# An antibody Fv against a Rhizobium thioesterase

The starting design is an antibody Fv whose loops lie across a sheet of the target, a Rhizobium thioesterase.

Target sequence: MGHMNVQYYVAAFDQAMWHLVHALGYRTEWQKERGEGWADVQHNVSFSKELAVGSLFYVESAVSNIGGKSLTSFHRLYNINGELSASNEIKSVYFDLVERKGLVLPDEIRLNAEKHLEHKKLPGN

Starting design: VH: EVQLQQSGPELEKPGASVKISCKASGYTSDLAFFNWVKQSNGKSLEWIGNIFPDDDFDSYNQKFKGRATLTVDKSSSTAYMQLKSLTSEDSAVYYCARDYEGQPDLAYWGQGTTLTVSS VL: DIQMTQSPASLSASVGETVTITCRASKNILGFLAWYQQKQGKSPQLLVYNANSLAEGVPSRFSGSGSGTQFSLKINSLQPEDFGSYYCQHLVQPPYTFGGGTKLEIK

Structure prediction before any mutation:
């Protein structure tokens, strides 16, 4: 088996999502202290190029859309040669872990998300 | 635990519009999409689109974009699908379905709504 | 769009036999595949999610396997209640297309 298996890609994108929300100001302590967390409600995955088992890779993440209670983020996984291997657009809801309901994004997270917002307009249009 | 109740059968003429409802009851999570699926001739399944109750998430199969409109009334946990400019090829059974909290597979299905489009 | 090719389109088998239904994706869908069973006159019901996980209440004689582009649903020791139609669906990205279905009939 010379190919990175499915679970390896999933784990890489999951970790990237956690790094993103922490960069936006979310702290893991809020789960216990505030009962607030994130739920990924949809993934949109595209596979472009196989990555060999044990290959080095990196993931670049950005916010692509900001809702009232949600974020859409876009994650690109590259091999060491800078070639795109896979991408994932993730729709995530900020929510109350106790009541299991969507929550309005905290102001700090919204403001930071706006700074990380990937512009949707393509160059040259 | 989640139950989806769809509105009853519809009989329409070509060129008309129809609006089908789907009411969720039981555990009605805000973290799940309403999906709509067309079944033609009792066999072919086609995903029409989905809509999230609480935020601006929707997606449409390009085949139905411009003719199908998905909406949701969050207060009643009721989703709607409107289909315009009906033709006889729209005669089918239409299902609503819901995923469950980050699991995108369609875990819960309504009973289906039969649409007949005839002159 | 990702095309899902399901085979066979129909299958006749006897109670007690083991049958396998396959589903092929036109692009890599990783493990984002579900299987549904639809009995005559009823709504579809989820059997398998994430390619190989059984939904709640599904008997262990059902199993799903595969990843990437090639997937299978296996039904061991076929029972009378297993006859009906089976569909795969990918869930990797919209549109979430279905396979063409497999009608499983009693021989």
């Amino acid at each position: 088996m010379g190919h990175m298996n499915v679970q390896y890609y999933v784990a890489a994108f999951d970790q990237a999502m956690w790094h993103l929300v922490h960069a936006l100001g979310y702290r893991t302590e809020w789960q216990k202290e505030r009962g607030e967390g994130w739920a990924d409600v949809q993934h949109n995955v595209s596979f472009s190029k196989e990555l060999a088992v044990g290959s080095l890779f990196y993931v670049e993440s950005a916010v692509s859309n900001i809702g009232g209670k949600s974020l859409t983020s876009f994650h690109r996984l590259y091999n060491i040669n800078g070639e795109l291997s896979a991408s994932n657009e993730i729709k995530s809801v900020y929510f109350d872990l106790v009541e299991r309901k969507g929550l309005v994004l905290p102001d700090e997270i919204r403001l930071n998300a706006e700074k990380h917002l990937e512009h949707k307009k393509l160059p040259g249009n | 635990e989640v139950q989806l109740q769809q509105s009853g059968p519809e009989l329409e003429k070509p060129g008309a519009s129809v609006k089908i409802s789907c009411k969720a009851s039981g555990y009605t999570s805000d973290l799940a999409f309403f999906n709509w699926v067309k079944q033609s001739n009792g066999k072919s399944l086609e995903w029409i689109g989905n809509i999230f109750p609480d935020d601006d998430f929707d997606s449409y199969n390009q085949k139905f974009k411009g003719r199908a409109t998905l909406t949701v009334d969050k207060s009643s946990s009721t989703a709607y699908m409107q289909l315009k400019s009906l033709t006889s090829e729209d005669s089918a059974v239409y299902y609503c379905a819901r995923d469950y909290e980050g699991q995108p597979d369609l875990a819960y299905w309504g009973q289906g709504t039969t649409l007949t489009v005839s002159s | 769009d990702i095309q899902m090719t399901q085979s066979p389109a129909s299958l006749s088998a006897s109670v007690g036999e083991t049958v396998t239904i396959t589903c092929r994706a036109s692009k890599n869908i990783l493990g984002f595949l579900a299987w549904y069973q639809q009995k005559q006159g009823k709504s579809p019901q989820l059997l398998v999610y994430n390619a190989n996980s059984l939904a709640e209440g599904v008997p262990s004689r059902f199993s799903g396997s595969g990843s990437g582009t090639q997937f299978s649903l296996k039904i061991n020791s076929l029972q009378p209640e297993d006859f009906g139609s089976y569909y795969c669906q990918h869930l990797v990205q919209p549109p979430y297309t279905f396979g063409g279905g497999t009608k499983l009939e009693i021989k």

Numbering runs sequentially along each chain. Heavy-chain Leu31, Phe33, Phe52 and Phe57 gather around target Val41, while heavy-chain acids meet target Lys69 and Arg100. The light chain hydrogen-bonds along the target's Gln42 to Ser46 strand and touches helical Val6.

All structures and effects here come from computer prediction, not measurement. Each variant is built on the incumbent, the best design so far, and compared with it.

## The sheet around target Val41 and Lys91

Is predicted binding worse or better with heavy-chain Phe52 to Tyr, heavy-chain Ser59 to His and light-chain Leu30 to Pro? Worse. Heavy-chain position 52 leaves target Val41 and Val93 for Lys91. The new histidine bonds to target Asn44 and Glu89, and the proline adds target Val10, but the pose shifts and heavy-chain Asp55 loses backbone hydrogen bonds to target Lys69 and Ser70. These losses may outweigh the gains.

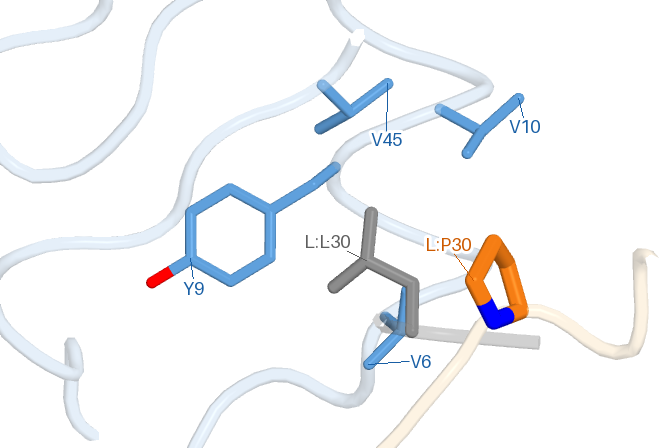
Light-chain Leu30 to Pro near target Val6, Tyr9, Val10 and Val45, with the old side chain gray, the new one orange and target residues blue. These views use one predicted model apiece and draw its polar contacts as dashes; the text counts only contacts that most of the models share.

Should we expect heavy-chain Phe57 to Glu and light-chain Gly31 to Tyr to boost binding? Yes, a boost is predicted, and this becomes the incumbent. The glutamate trades packing on target Val41, Ser70 and Lys91 for a salt bridge to Lys91, despite the like charge of nearby target Glu89. Where glycine only grazes target Val6, tyrosine rests on Val10. Charge pairing, added nonpolar contact or both could account for the gain.

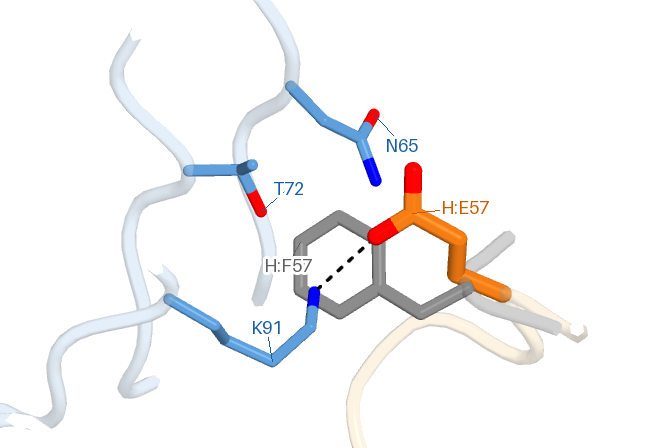
Heavy-chain Phe57 to Glu near target Asn65, Thr72 and Lys91, with the old binder laid onto the new pose.

Does a variant with heavy-chain Leu31 to Met and Phe52 to Met lose or gain affinity? It loses predicted affinity. Heavy-chain position 31 keeps target Val93 but exchanges Lys69 and Gly102 for Phe95 and Lys101. Heavy-chain position 52 lets go of target Val41 and Ser70, retaining only Lys91. A flexible chain may cover this patch less well than a flat ring.

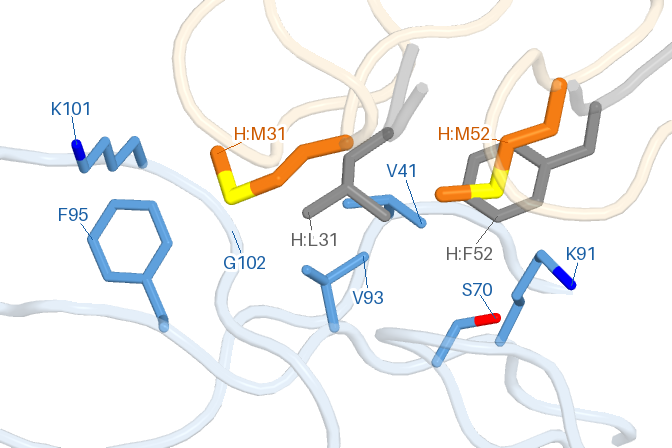
Heavy-chain Leu31 to Met and Phe52 to Met near target Val41, Ser70, Lys91, Val93 and Phe95.

Do heavy-chain Phe33 to Gln and Asp54 to Leu make modelled binding worse or better? Worse. The glutamine bonds to the target's Val41 backbone but gives up the ring's packing on Val41, Gln42 and Lys91. In the incumbent, heavy-chain Asp54 accepts hydrogen bonds from the target's Gly68 to Ser70 backbone and bonds to Ser70's hydroxyl. Leucine's side chain cannot do this, and instead lies against target Lys69 and Val93 in a shifted pose.

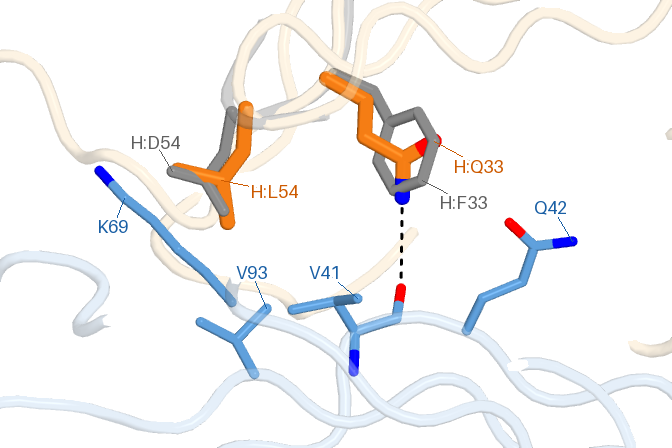
Heavy-chain Asp54 to Leu and Phe33 to Gln near target Val41, Gln42, Lys69 and Val93, with the old binder laid onto the new pose.

Is a boost likely from heavy-chain Phe33 to Tyr, heavy-chain Glu101 to Arg and light-chain Pro94 to Leu? No, expect about the same binding. The tyrosine keeps the ring's contacts and adds a hydrogen bond to target Gln42. The leucine extends proline's packing from target Asn44 to Gln42, and its backbone bonds to Asn44. The arginine gains a backbone bond to target Arg100 but brings like charges together, so gains and costs may cancel.

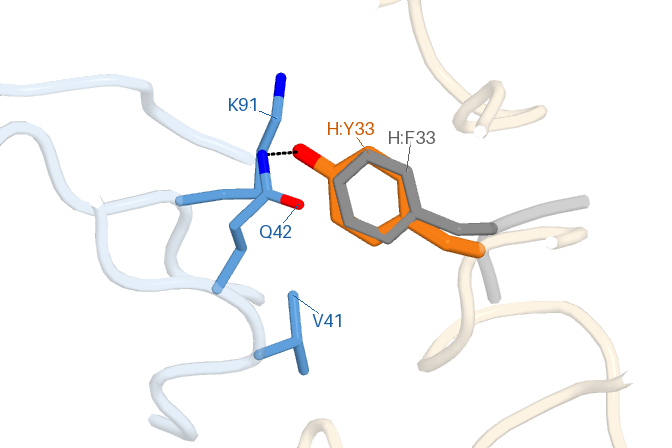
Heavy-chain Phe33 to Tyr near target Val41, Gln42 and Lys91.

## Target Val93 and the Gln42 to Ser46 strand

Is affinity lost or gained with heavy-chain Leu31 to Val and light-chain Gln93 to Asn? The prediction is a gain, and both swaps enter the incumbent. The smaller valine keeps target Lys69 and Val93 while dropping Gly102. Asparagine, like glutamine, lies against target Asn44 and bonds to the Val45 backbone. These contacts do not explain the improvement.

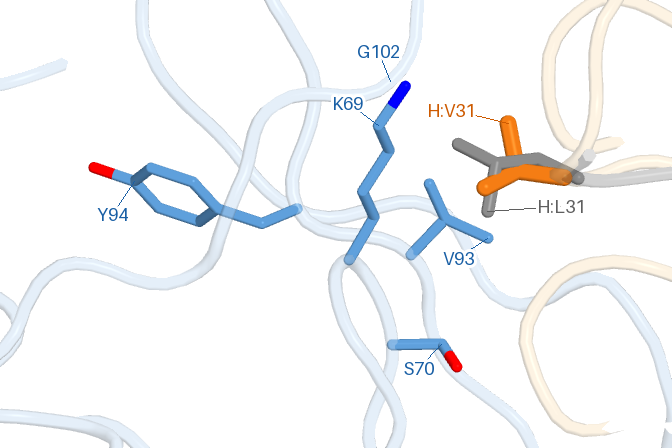
Heavy-chain Leu31 to Val near target Lys69, Ser70, Val93 and Gly102.

Is predicted binding worse or better with light-chain Asn93 to Gln, Pro94 to Leu and Tyr96 to Gln? Better, and all three carry forward. The restored glutamine keeps the same contacts. Leucine again covers target Gln42 and Asn44 and bonds to Asn44 through its backbone, which, unlike proline's, has an NH to donate. Light-chain position 96 loses its hydrogen bonds to target Gln42 and His43 and now only brushes Gln42. The leucine may help, but no swap is isolated.

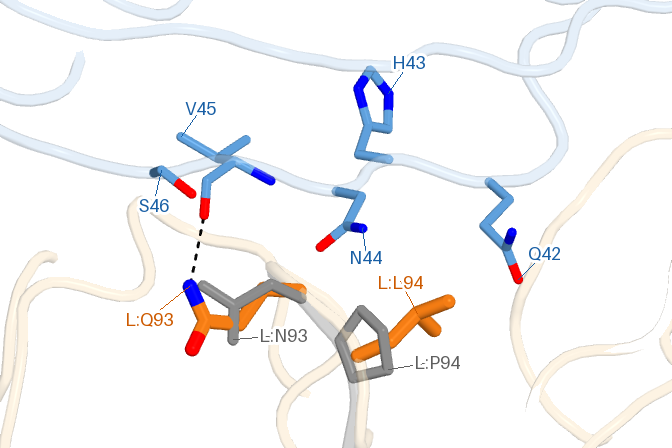
Light-chain Asn93 to Gln and Pro94 to Leu along target Gln42 to Ser46.

Should we expect light-chain Phe32 to Leu and Leu94 to Phe to boost binding? No, expect little change. Light-chain position 32 still rests on target His43, and position 94 still covers target Gln42 and Asn44, though without the backbone bond. Both sites seem to accept either hydrophobic shape, and that bond may be dispensable.

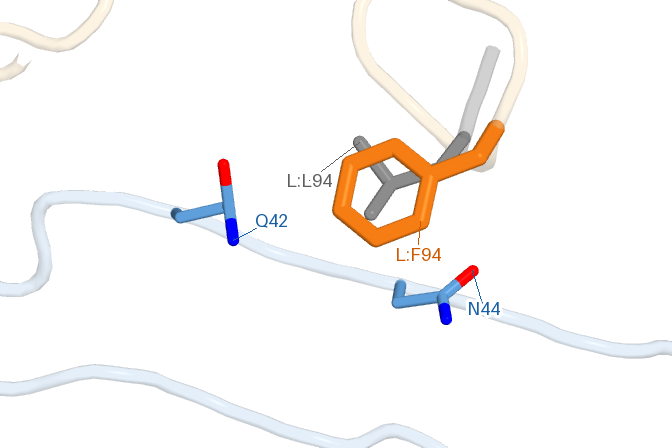
Light-chain Leu94 to Phe near target Gln42 and Asn44.

Does a variant with light-chain Gln93 to Arg and Leu94 to Gln lose or gain affinity? It is predicted to lose affinity. The arginine touches target Asn44 and Val45 but lacks the amide's bond to the Val45 backbone. The new glutamine keeps its hold on target Asn44 and replaces packing on Gln42 with a hydrogen bond. Either the lost bond or the lost nonpolar cover could matter.

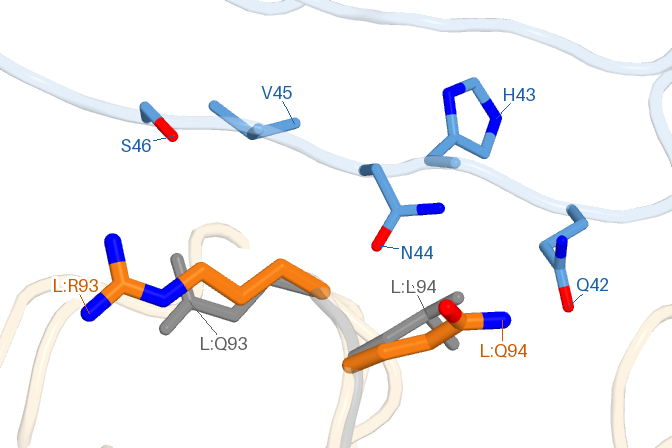
Light-chain Gln93 to Arg and Leu94 to Gln along target Gln42 to Ser46.

## The target's helix and lysine loop

Is modelled binding worse or better with heavy-chain Pro104 to Arg and light-chain Asn28 to Arg? Neither; it is about unchanged. The heavy-chain arginine keeps proline's contact with target Val41, adds His43 and bonds to the Asp40 backbone. The light-chain arginine moves from target Phe47 to Val6. Meanwhile, light-chain Tyr31 leaves target Val10 and heavy-chain Glu101 loosens its hold on target Arg100, perhaps offsetting the additions.

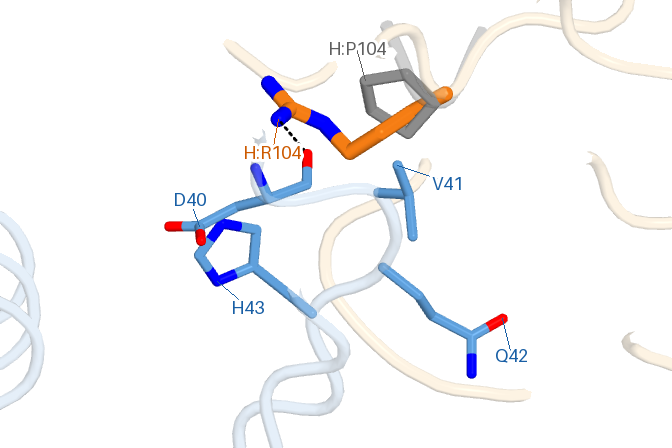
Heavy-chain Pro104 to Arg near target Asp40 to His43.

Is a boost likely from heavy-chain Asp30 to Tyr, light-chain Asn28 to Phe and light-chain Phe32 to Ile? No, expect a decline. The tyrosine still touches target Lys69 but cannot form aspartate's salt bridge. The phenylalanine adds target Met4 and Val6 to Phe47, and the isoleucine stays on target His43. The lost charge pair is a plausible cause.

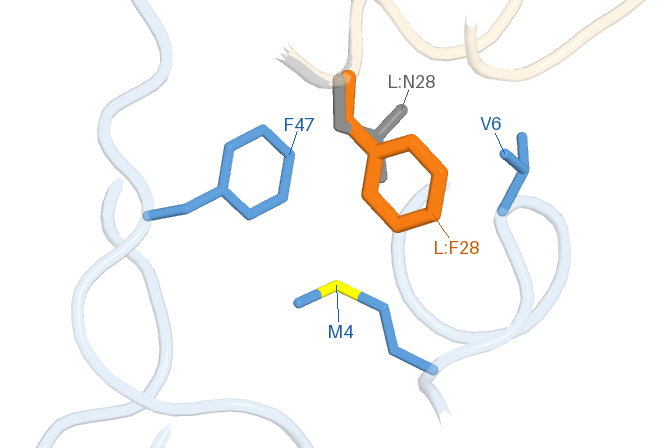
Light-chain Asn28 to Phe near target Met4, Val6 and Phe47.

Is affinity lost or gained with heavy-chain Phe52 to His and Asp54 to Glu? A loss is predicted. The more polar histidine keeps target Lys91 but releases Val41 and Ser70. Glutamate preserves the charge, yet of aspartate's hydrogen bonds it keeps only the one to target Gly68. Its extra carbon probably misplaces the acid against this loop.

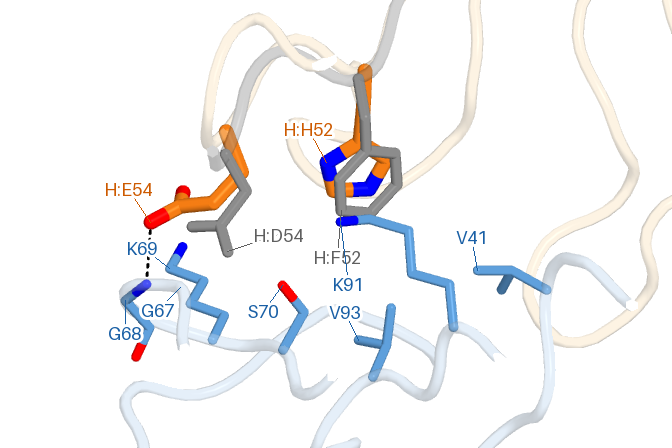
Heavy-chain Asp54 to Glu and Phe52 to His near target Val41, Gly67 to Ser70, Lys91 and Val93.

Do heavy-chain Val31 to Leu and light-chain Phe32 to Gln make predicted binding worse or better? Worse. The leucine keeps target Val93 but trades Lys69 for Gly102. The glutamine leaves target His43 and finds no lasting partner, while heavy-chain contacts with target Arg100 and Val41 also thin out. The result fits a preference for valine, for hydrophobic cover on target His43, or both.

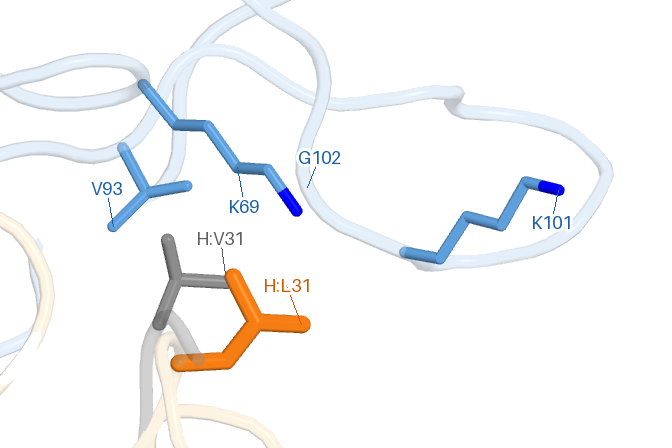
Heavy-chain Val31 to Leu near target Lys69, Val93, Lys101 and Gly102.

Should we expect heavy-chain Asp30 to Gly and Phe52 to Tyr to boost binding? No, expect a large decline. Glycine forfeits both the packing and the salt bridge with target Lys69. The tyrosine keeps target Ser70 and Lys91 but exchanges Val41 for Val93. Heavy-chain Val31 and Asp54 also lose contacts with the Lys69 loop, suggesting that the grip on this whole region weakens.

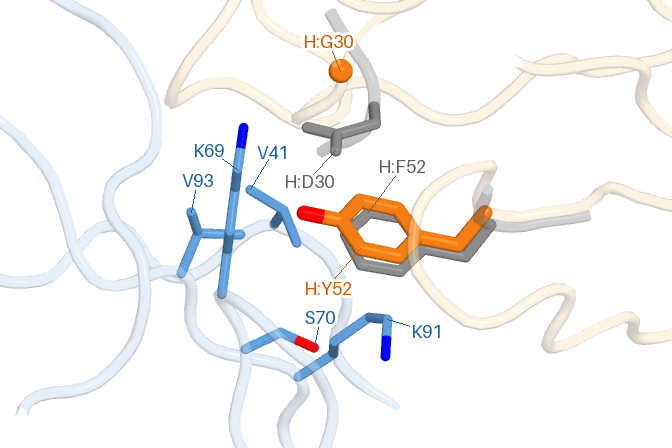
Heavy-chain Phe52 to Tyr and Asp30 to Gly near target Val41, Lys69, Ser70, Lys91 and Val93.

## What this target wants

The best design differs from the start by heavy-chain Leu31 to Val and Phe57 to Glu, and light-chain Gly31 to Tyr, Pro94 to Leu and Tyr96 to Gln. Its predicted binding is far better, and its interface is modelled with confidence.

Final design: VH: EVQLQQSGPELEKPGASVKISCKASGYTSDVAFFNWVKQSNGKSLEWIGNIFPDDDEDSYNQKFKGRATLTVDKSSSTAYMQLKSLTSEDSAVYYCARDYEGQPDLAYWGQGTTLTVSS VL: DIQMTQSPASLSASVGETVTITCRASKNILYFLAWYQQKQGKSPQLLVYNANSLAEGVPSRFSGSGSGTQFSLKINSLQPEDFGSYYCQHLVQLPQTFGGGTKLEIK

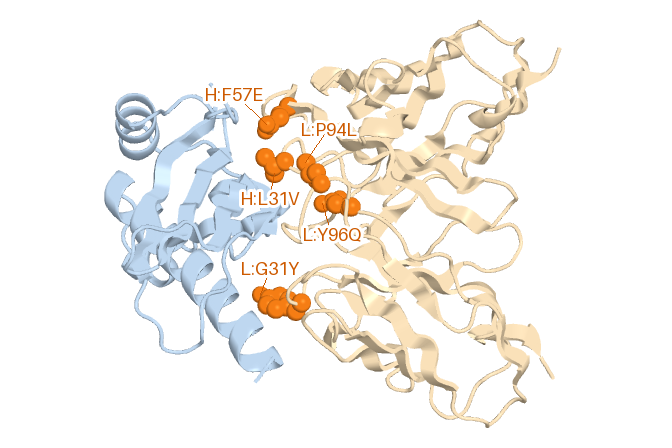
The final complex, with the target pale blue, the binder pale orange and side chains that differ from the start as orange spheres.

Because swaps come in groups, single-position lessons are inferences. On the heavy chain, the predictions favor aromatic rings at 33 and 52 over target Val41, and a compact valine at 31 against target Val93. Every variant replacing heavy-chain Phe52 loses that residue's Val41 contact and fares worse. They also favor heavy-chain acids: Asp30 for target Lys69, Asp55 and Glu57 for target Lys91, and the short Asp54 for the target's Gly68 to Ser70 backbone.

On the light chain, they favor Tyr31 on target Val10, Phe or Leu at 32 on target His43, and Leu or Phe at 94 over target Gln42 and Asn44. An amide at light-chain 93 joins the backbone of light-chain Val92 in bonding to target Val45.

The predictions argue against removing the acid at heavy-chain 30, lengthening or neutralizing heavy-chain Asp54, and putting glutamine in place of these packing residues. Extra contacts alone do not reliably improve modelled binding.